A surface that mixes acidic side chains with greasy patches poses an awkward chemical problem: a binder has to cover the hydrocarbon without burying carboxylates that lack a partner. The surface here belonged to a GyrI-like domain-containing protein from Dyadobacter, and the binder was a nanobody. Each complex was modeled computationally, so both the structures and the binding outcomes are predictions.

Target sequence: MTTEPKIEFLEAEPYVAIRQKVSMAEIPTVLPPLISEVFIWMGKENIEGNGAPFFRYLSMDEHSNLIVDVGVPTKTKVNGDNRIISRAFPEGDYAVLTFTGDYKNLRQAHISLDEWIIQNGYKDRGVMDDGELVGCRVELYVSDPAAEPEPEKWVTELCILIEKA

Starting nanobody: QVQLVESGGGLVQAGGSLRLSCAASGSSLSNYVDGWYRQAPGKQRELVAAIRWGGFINYADSVKGRFTISRDNAKNTVYLQMNSLKPGDTAVYYCNLKLYRLRRSTDYWGQGTQVTVSS

Co-folded model of the target and the binder:
Amino acid sequence: MTTEPKIEFLEAEPYVAIRQKVSMAEIPTVLPPLISEVFIWMGKENIEGNGAPFFRYLSMDEHSNLIVDVGVPTKTKVNGDNRIISRAFPEGDYAVLTFTGDYKNLRQAHISLDEWIIQNGYKDRGVMDDGELVGCRVELYVSDPAAEPEPEKWVTELCILIEKA
Amino acid sequence: QVQLVESGGGLVQAGGSLRLSCAASGSSLSNYVDGWYRQAPGKQRELVAAIRWGGFINYADSVKGRFTISRDNAKNTVYLQMNSLKPGDTAVYYCNLKLYRLRRSTDYWGQGTQVTVSS
């Protein structure tokens, strides 16, 4: 189940993350534990989160591995360390959609949002990160799956940085 | 409509215990950061304890080791077990549910329950 897509202007927002290279097949096993690692690090550093945990898909390399930031928004920019990086969601227009249901259906939600973006005259916007052109396609995990045993009730927000085509 | 009802406050001798409850209706707790705050007269409201995504818990330094926050998702209820109470714990205690949506937050507050700790 999805909401109708819309465009929202969102301000830049700092986050801390672990940047992980993964294949598509590795996502379900490799990425979720990193959320806990970030929260544990934030607790040790007395850093308060300012949002749901997320995956930000940045790019695909020449070997078809994805580069993903697994992270948590923070109220202010904080310094990371040699494993936890500090970045920000770019300010700009985002195509946004709320999906309710099992994660196995997120692919269809992404396809629907991508079609809506094109139909409305937009495209994904790239931004520079350390000399690389990367995207800002974000899955925000509003529901805690450990606290909601019914996958059909899980709430996930999709936010994609866009610009006029 | 999210509605929050606190209970379990009262008068207790120093060293005693109380258990606060916050029953939520109108939404599941799984979408929220669940928290307890307190406010003493003439002071700002302060965080006491919170349960975040993944069950990660934060406590104010002043209550660590004495207070325990917990959640019963089936009963849609958040608890605060308060042990070894001190007169400095005297305050109105508020239940809070914080919803993050599109990188913004909305707070839902209960009416508060008075906790008074006598020497």
């Amino acid at each position: 189940m999805t909401t109708e897509p819309k465009i929202e202007f969102l301000e830049a927002e700092p986050y801390v993350a672990i940047r992980q290279k993964v294949s598509m097949a590795e996502i379900p096993t490799v990425l979720p534990p990193l959320i806990s690692e970030v929260f544990i690090w934030m607790g040790k550093e007395n850093i308060e989160g300012n949002g749901a945990p997320f995956f930000r898909y940045l790019s695909m390399d020449e070997h078809s591995n994805l580069i993903v930031d697994v992270g948590v928004p923070t109220k202010t920019k904080v310094n990371g360390d040699n494993r936890i990086i500090s970045r920000a969601f770019p300010e700009g227009d985002y195509a946004v959609l709320t999906f309710t249901g099992d994660y196995k259906n997120l692919r269809q939600a992404h396809i629907s949002l991508d079609e809506w973006i094109i139909q409305n005259g937009y495209k994904d916007r790239g931004v520079m990160d350390d000399g690389e052109l990367v995207g800002c396609r974000v899955e925000l995990y509003v529901s805690d799956p450990a606290a909601e045993p019914e996958p059909e009730k899980w709430v996930t927000e999709l936010c994609i940085l866009i610009e006029k085509a | 409509q999210v509605q929050l009802v606190e209970s379990g406050g009262g008068l207790v001798q120093a060293g005693g215990s109380l258990r606060l409850s916050c029953a939520a209706s109108g939404s599941s707790l799984s979408n929220y950061v669940d928290g307890w705050y307190r406010q003493a007269p003439g002071k700002q409201r302060e965080l006491v304890a919170a349960i975040r995504w993944g069950g990660f818990i934060n406590y104010a330094d002043s209550v660590k080791g004495r207070f325990t926050i917990s959640r019963d998702n089936a009963k849609n209820t958040v608890y605060l077990q308060m042990n070894s109470l001190k007169p400095g714990d005297t305050a109105v205690y508020y239940c809070n549910l914080k919803l993050y949506r599109l990188r913004r937050s909305t707070d839902y507050w209960g009416q508060g329950t008075q906790v008074t700790v006598s020497s």

Numbering is sequential along each chain and follows no antibody scheme. Every change was made in the nanobody, and each candidate was compared with the working design, meaning the best one up to that point.

The first candidate was L99Y in CDR3, where leucine only grazed target V142. It gave a predicted loss. Tyrosine did pack on V142, but binder L102 traded its packing on target V96 and E157 for L10 and C159. The larger ring may have shifted the loop at a cost.

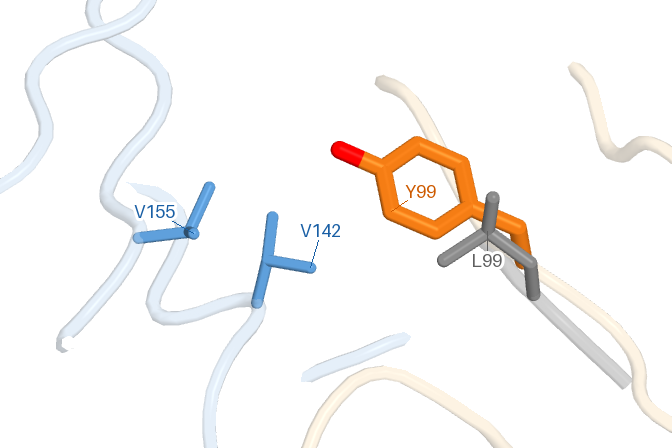
L99Y beside target V142 and V155, with the old side chain gray, the new one orange and target residues blue. Only one of the repeated predictions is pictured each time, with dashes for its possible hydrogen bonds; the discussion ignores those that don't recur across predictions.

The next candidate combined S30Q in CDR1 with G54F and G55T in CDR2. S30 had made a backbone-to-backbone hydrogen bond with target D144 and packed on A147 and E148. The backbone of G54 also bonded to D144, which G55 just brushed. The predicted loss was large, and no reliable binding pose emerged. Three bulkier residues probably crowded this close backbone approach, though none could be blamed individually.

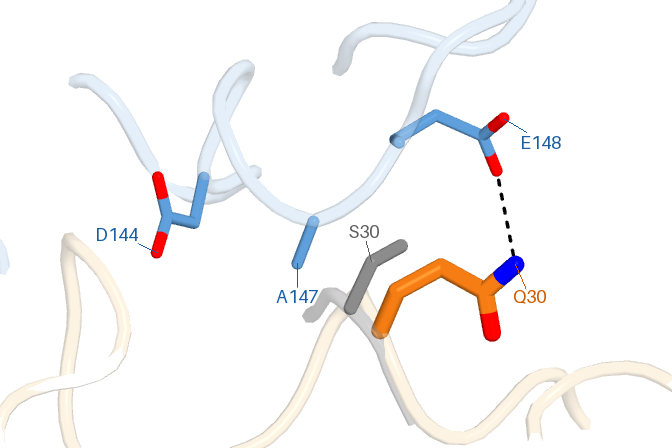
S30Q with target D144, A147 and E148.

L99Y was then paired with I57L in CDR2. L99 had lightly touched target V142, while I57 had no lasting contact. Again the result was a predicted loss. Y99 packed on V142 and L57 stayed off the target, so the second change apparently did nothing to rescue the first.

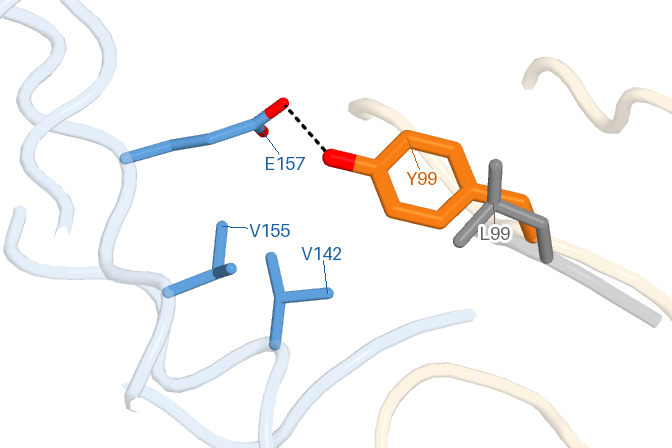
L99Y with target V142, V155 and E157.

Another candidate joined L99Y, at that same light V142 contact, to R103G in CDR3. R103 had packed on target L10 and F89, hydrogen-bonded to the E11 backbone and formed a salt bridge with E13. This pair produced a predicted gain and became the working design. Y99 packed on V142, while the G103 backbone and binder Y100 both hydrogen-bonded to target E13. Since L99Y alone had lost ground, glycine plausibly gave the loop the room or flexibility to accommodate tyrosine. R103G was never tested by itself.

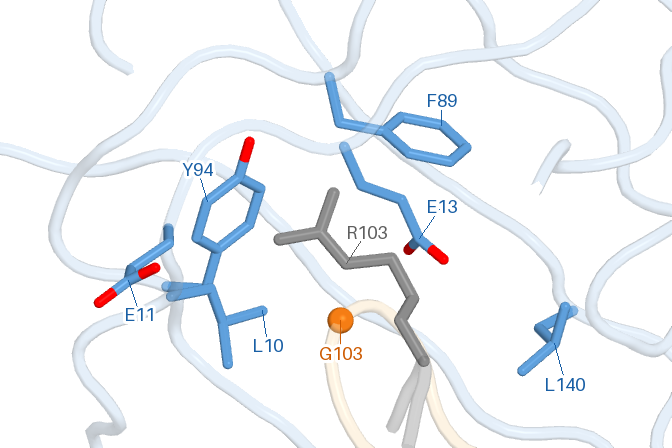
R103G with target L10, E11, E13 and F89.

W53I and G55Y came next, both in CDR2. W53 had packed on target I35, F39, A52, P53, S143, D144 and P145 and hydrogen-bonded to the backbones of Y141 and S143, while G55 sat at the edge of D144. A large predicted loss followed, with no dependable pose. Isoleucine has neither the broad face nor the NH donor of an indole, which was a likely cause, but tyrosine at 55 could also have obstructed the fit.

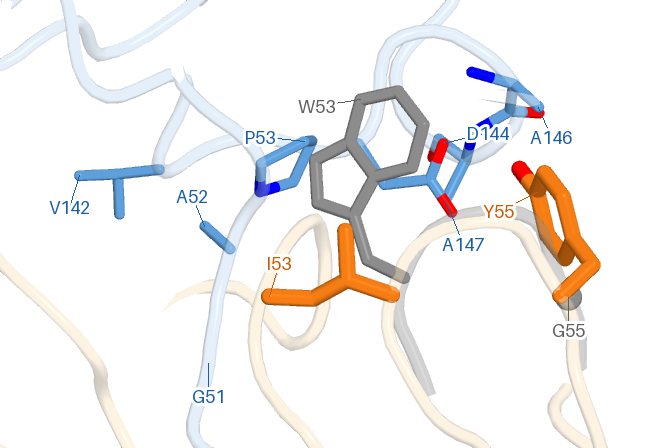
W53I and G55Y laid onto the earlier design's pose, near target A52, P53, V142 and D144.

S30R and L102Y altered CDR1 and CDR3 together. S30 had held the backbone of target D144 and rested on A147. L102 had packed among target L10, F89, V138 and C159, with a backbone hydrogen bond to E157. The candidate suffered a large predicted loss and could not be placed with confidence. Either larger side chain may have been too much for its site.

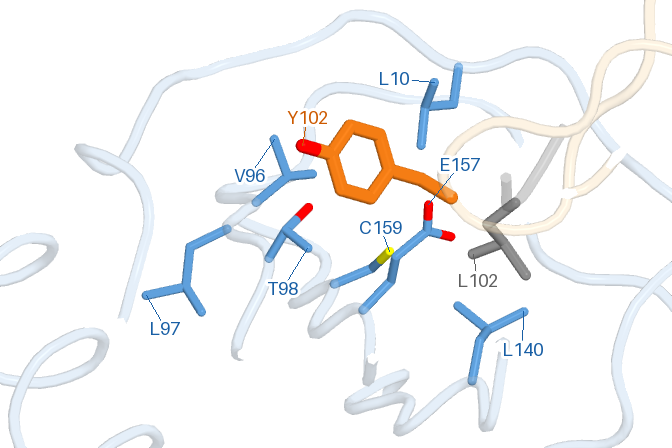
L102Y with target L10, V96, L140, E157 and C159.

D34V changed a CDR1 residue that had no consistent contact with the target. It brought a predicted gain and was carried forward. Valine made no steady contact either, and a few interactions disappeared, including the bond from binder Y100 to target E13 and a salt bridge from binder R71 to target D144. The contacts did not explain the gain. Removing a negative charge near an acidic target, or steadying the nanobody's own structure, might have helped.

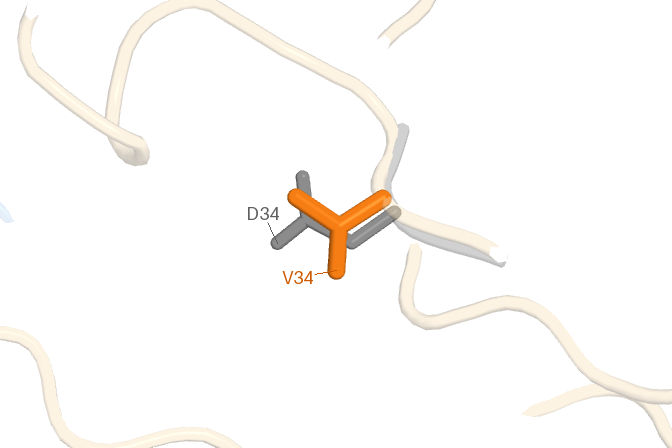
D34V, with no target residue close enough to be drawn.

The following candidate carried Y32F and V33T in CDR1 and F56I in CDR2. Of the old residues, only F56 had a steady contact, packing on target F39. Predicted binding was essentially unchanged, and the working design stayed. Isoleucine still packed on F39, suggesting that an aromatic ring was not essential there, at least alongside these other changes.

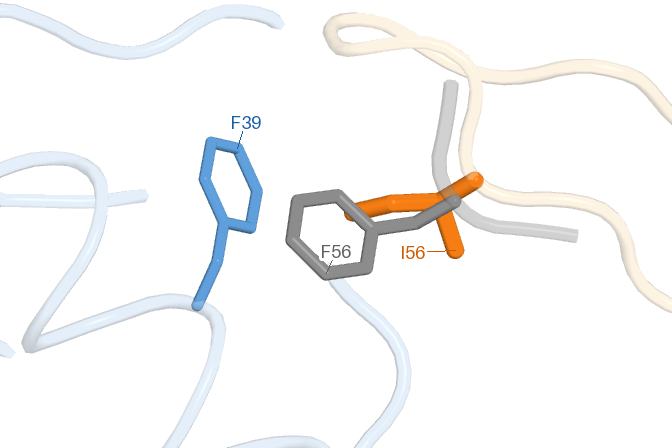
F56I beside target F39.

Y99F removed the hydroxyl from the CDR3 tyrosine that packed on target V142. The outcome was a predicted loss. Phenylalanine kept that packing, but binder R101 lost its salt bridge to target E157. The hydroxyl had no identified bond to the target, so it may have helped indirectly, by positioning the loop in this G103 background.

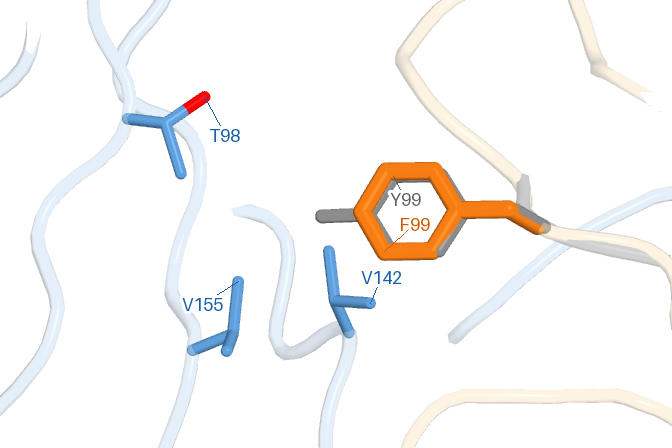
Y99F with target T98, V142 and V155.

V33T was then tried alone, at a CDR1 position that did not engage the target. It made no appreciable predicted difference and was not kept. Threonine also stayed out of the interface, and its similar size and branching probably made it an easy substitute.

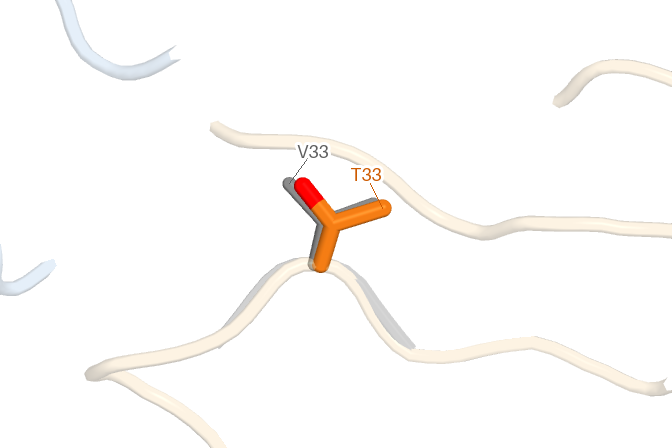
V33T, with no target residue near enough to show.

One candidate grouped N31Y in CDR1 with Y100R and R101K in CDR3. N31 had hydrogen-bonded to target S143, and Y100 had packed on N50 and G51. R101 had formed salt bridges with target E8 and E157 and packed on the latter, despite the nearby positive charge of K6. The models showed a large predicted loss and no trustworthy pose. Disturbing three contact points at once was probably too much, and their separate costs remained unknown.

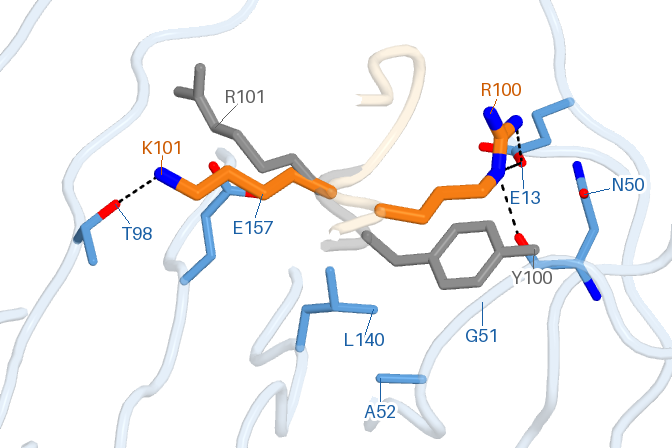
Y100R and R101K with target N50, G51, L140 and E157.

V33T returned with R52K and N58E in CDR2. R52 had only skimmed target E48 and G49, and neither V33 nor N58 had a stable contact. Together they yielded a predicted gain, and all three entered the working design. None of the new side chains touched the target consistently, although binder W53 regained packing on target A52. V33T alone had restored that contact without benefit, so the gain presumably involved one or both CDR2 changes, for reasons the contacts left unclear.

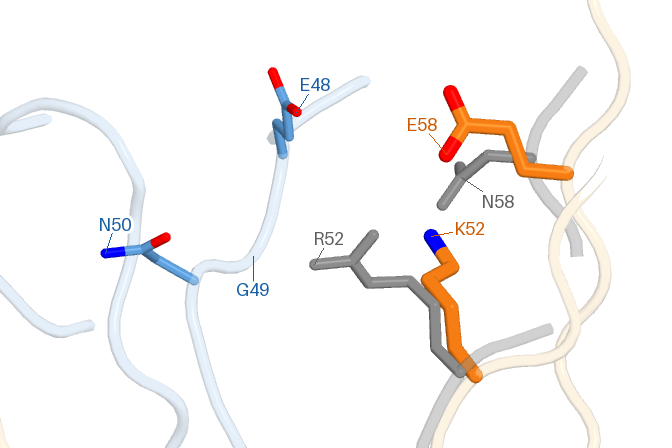
R52K and N58E near target E48, G49 and N50.

S28G, F56Y and R101K touched all three CDRs. S28 had grazed target E148, F56 had packed on F39, and R101 had bridged E8 and E157. This candidate came out as a predicted loss. G28 lost touch with the target and Y56 kept the F39 contact. K101 still packed on E157, but made neither salt bridge and remained close to target K6. Losing arginine's forked guanidinium group was the likeliest explanation, though that change was not isolated.

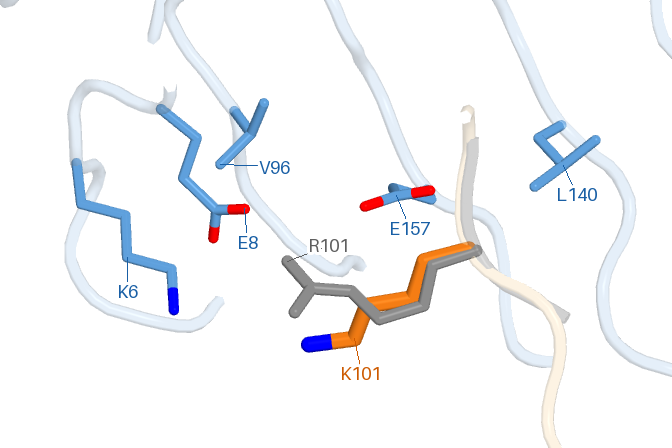
R101K with target K6, E8 and E157.

L102Y was also tested alone, replacing the leucine that sat among target L10, F89, V138 and C159 and bonded to E157 through its backbone. The single change caused a large predicted loss. Tyrosine packed on L10, V96 and C159 but gave up F89, V138 and the hydrogen bond. The longer, polar-tipped ring apparently could not sit as leucine did, which could also account for the earlier result with S30R.

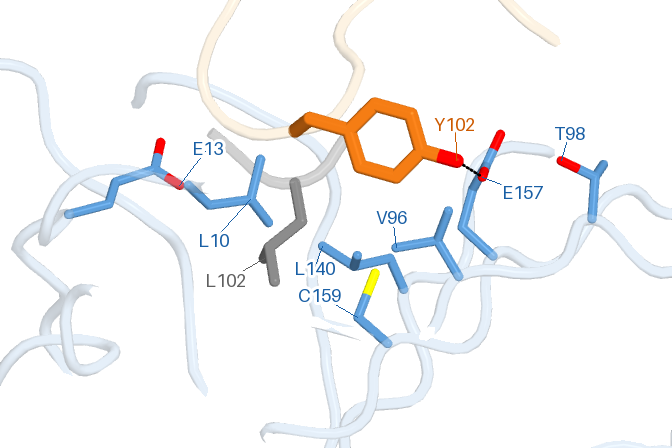
L102Y with target L10, V96, E157 and C159.

N31I, W53Q and F56I replaced, respectively, the hydrogen bond to target S143, the indole's broad contacts from I35 and F39 to P145, and the ring against F39. The predicted loss was again large. I31 packed on target V155, while Q53 managed only packing on A52 and a bond to the V142 backbone. I56 lost steady contact, and binder S30 let go of target D144. Because F56I had been tolerated in another combination, the missing tryptophan was the main suspect, with N31I possibly contributing.

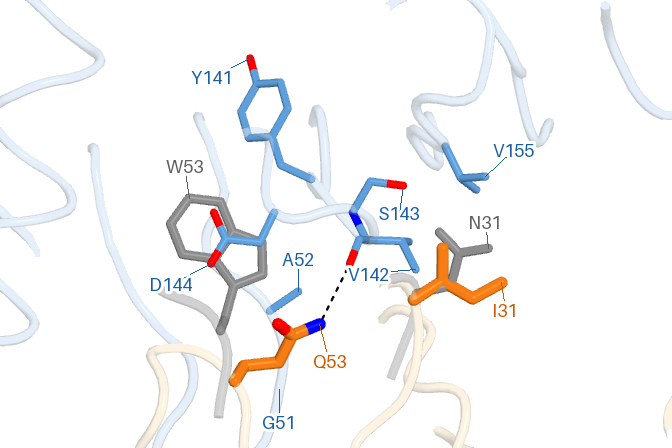
W53Q and N31I with target A52, V142, S143, D144 and V155.

The best design overall was the one that added V33T, R52K and N58E to the earlier L99Y, R103G and D34V. It showed a large predicted gain over the start, with a confidently modeled interface.

Final nanobody: QVQLVESGGGLVQAGGSLRLSCAASGSSLSNYTVGWYRQAPGKQRELVAAIKWGGFIEYADSVKGRFTISRDNAKNTVYLQMNSLKPGDTAVYYCNLKYYRLGRSTDYWGQGTQVTVSS

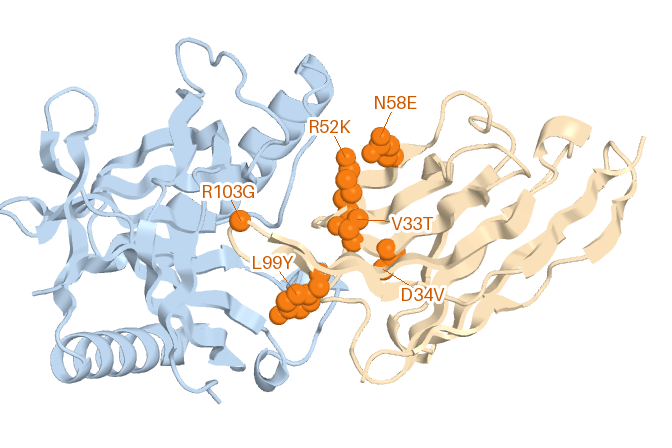
The whole final complex, with the target pale blue, the nanobody pale orange and side chains that differ from the start as orange spheres.

For this target, the predictions favored two hydrophobic anchors on the binder: tryptophan at 53, spread between target I35, F39, P53 and P145, and leucine at 102, among target L10, F89, V138 and C159. Small residues at binder 30 and 54 accompanied the backbone bonds to target D144, and arginines at 101 and 104 paired with target E8 and E157. Tyrosine at 99, against target V142, was favored together with glycine at 103, whose backbone bonded to target E13. The best design also kept binder N31 on target S143, Y100 on N50 and G51, and F56 on F39, with 56 seemingly tolerant of another hydrophobic residue. Away from the contacts, valine was preferred to aspartate at 34.

The predictions argued most directly against tyrosine at 102 and against removing the hydroxyl at 99. On the weaker evidence of combined changes, they also discouraged shrinking W53, putting lysine at 101, or adding bulk at binder 30, 54 and 55.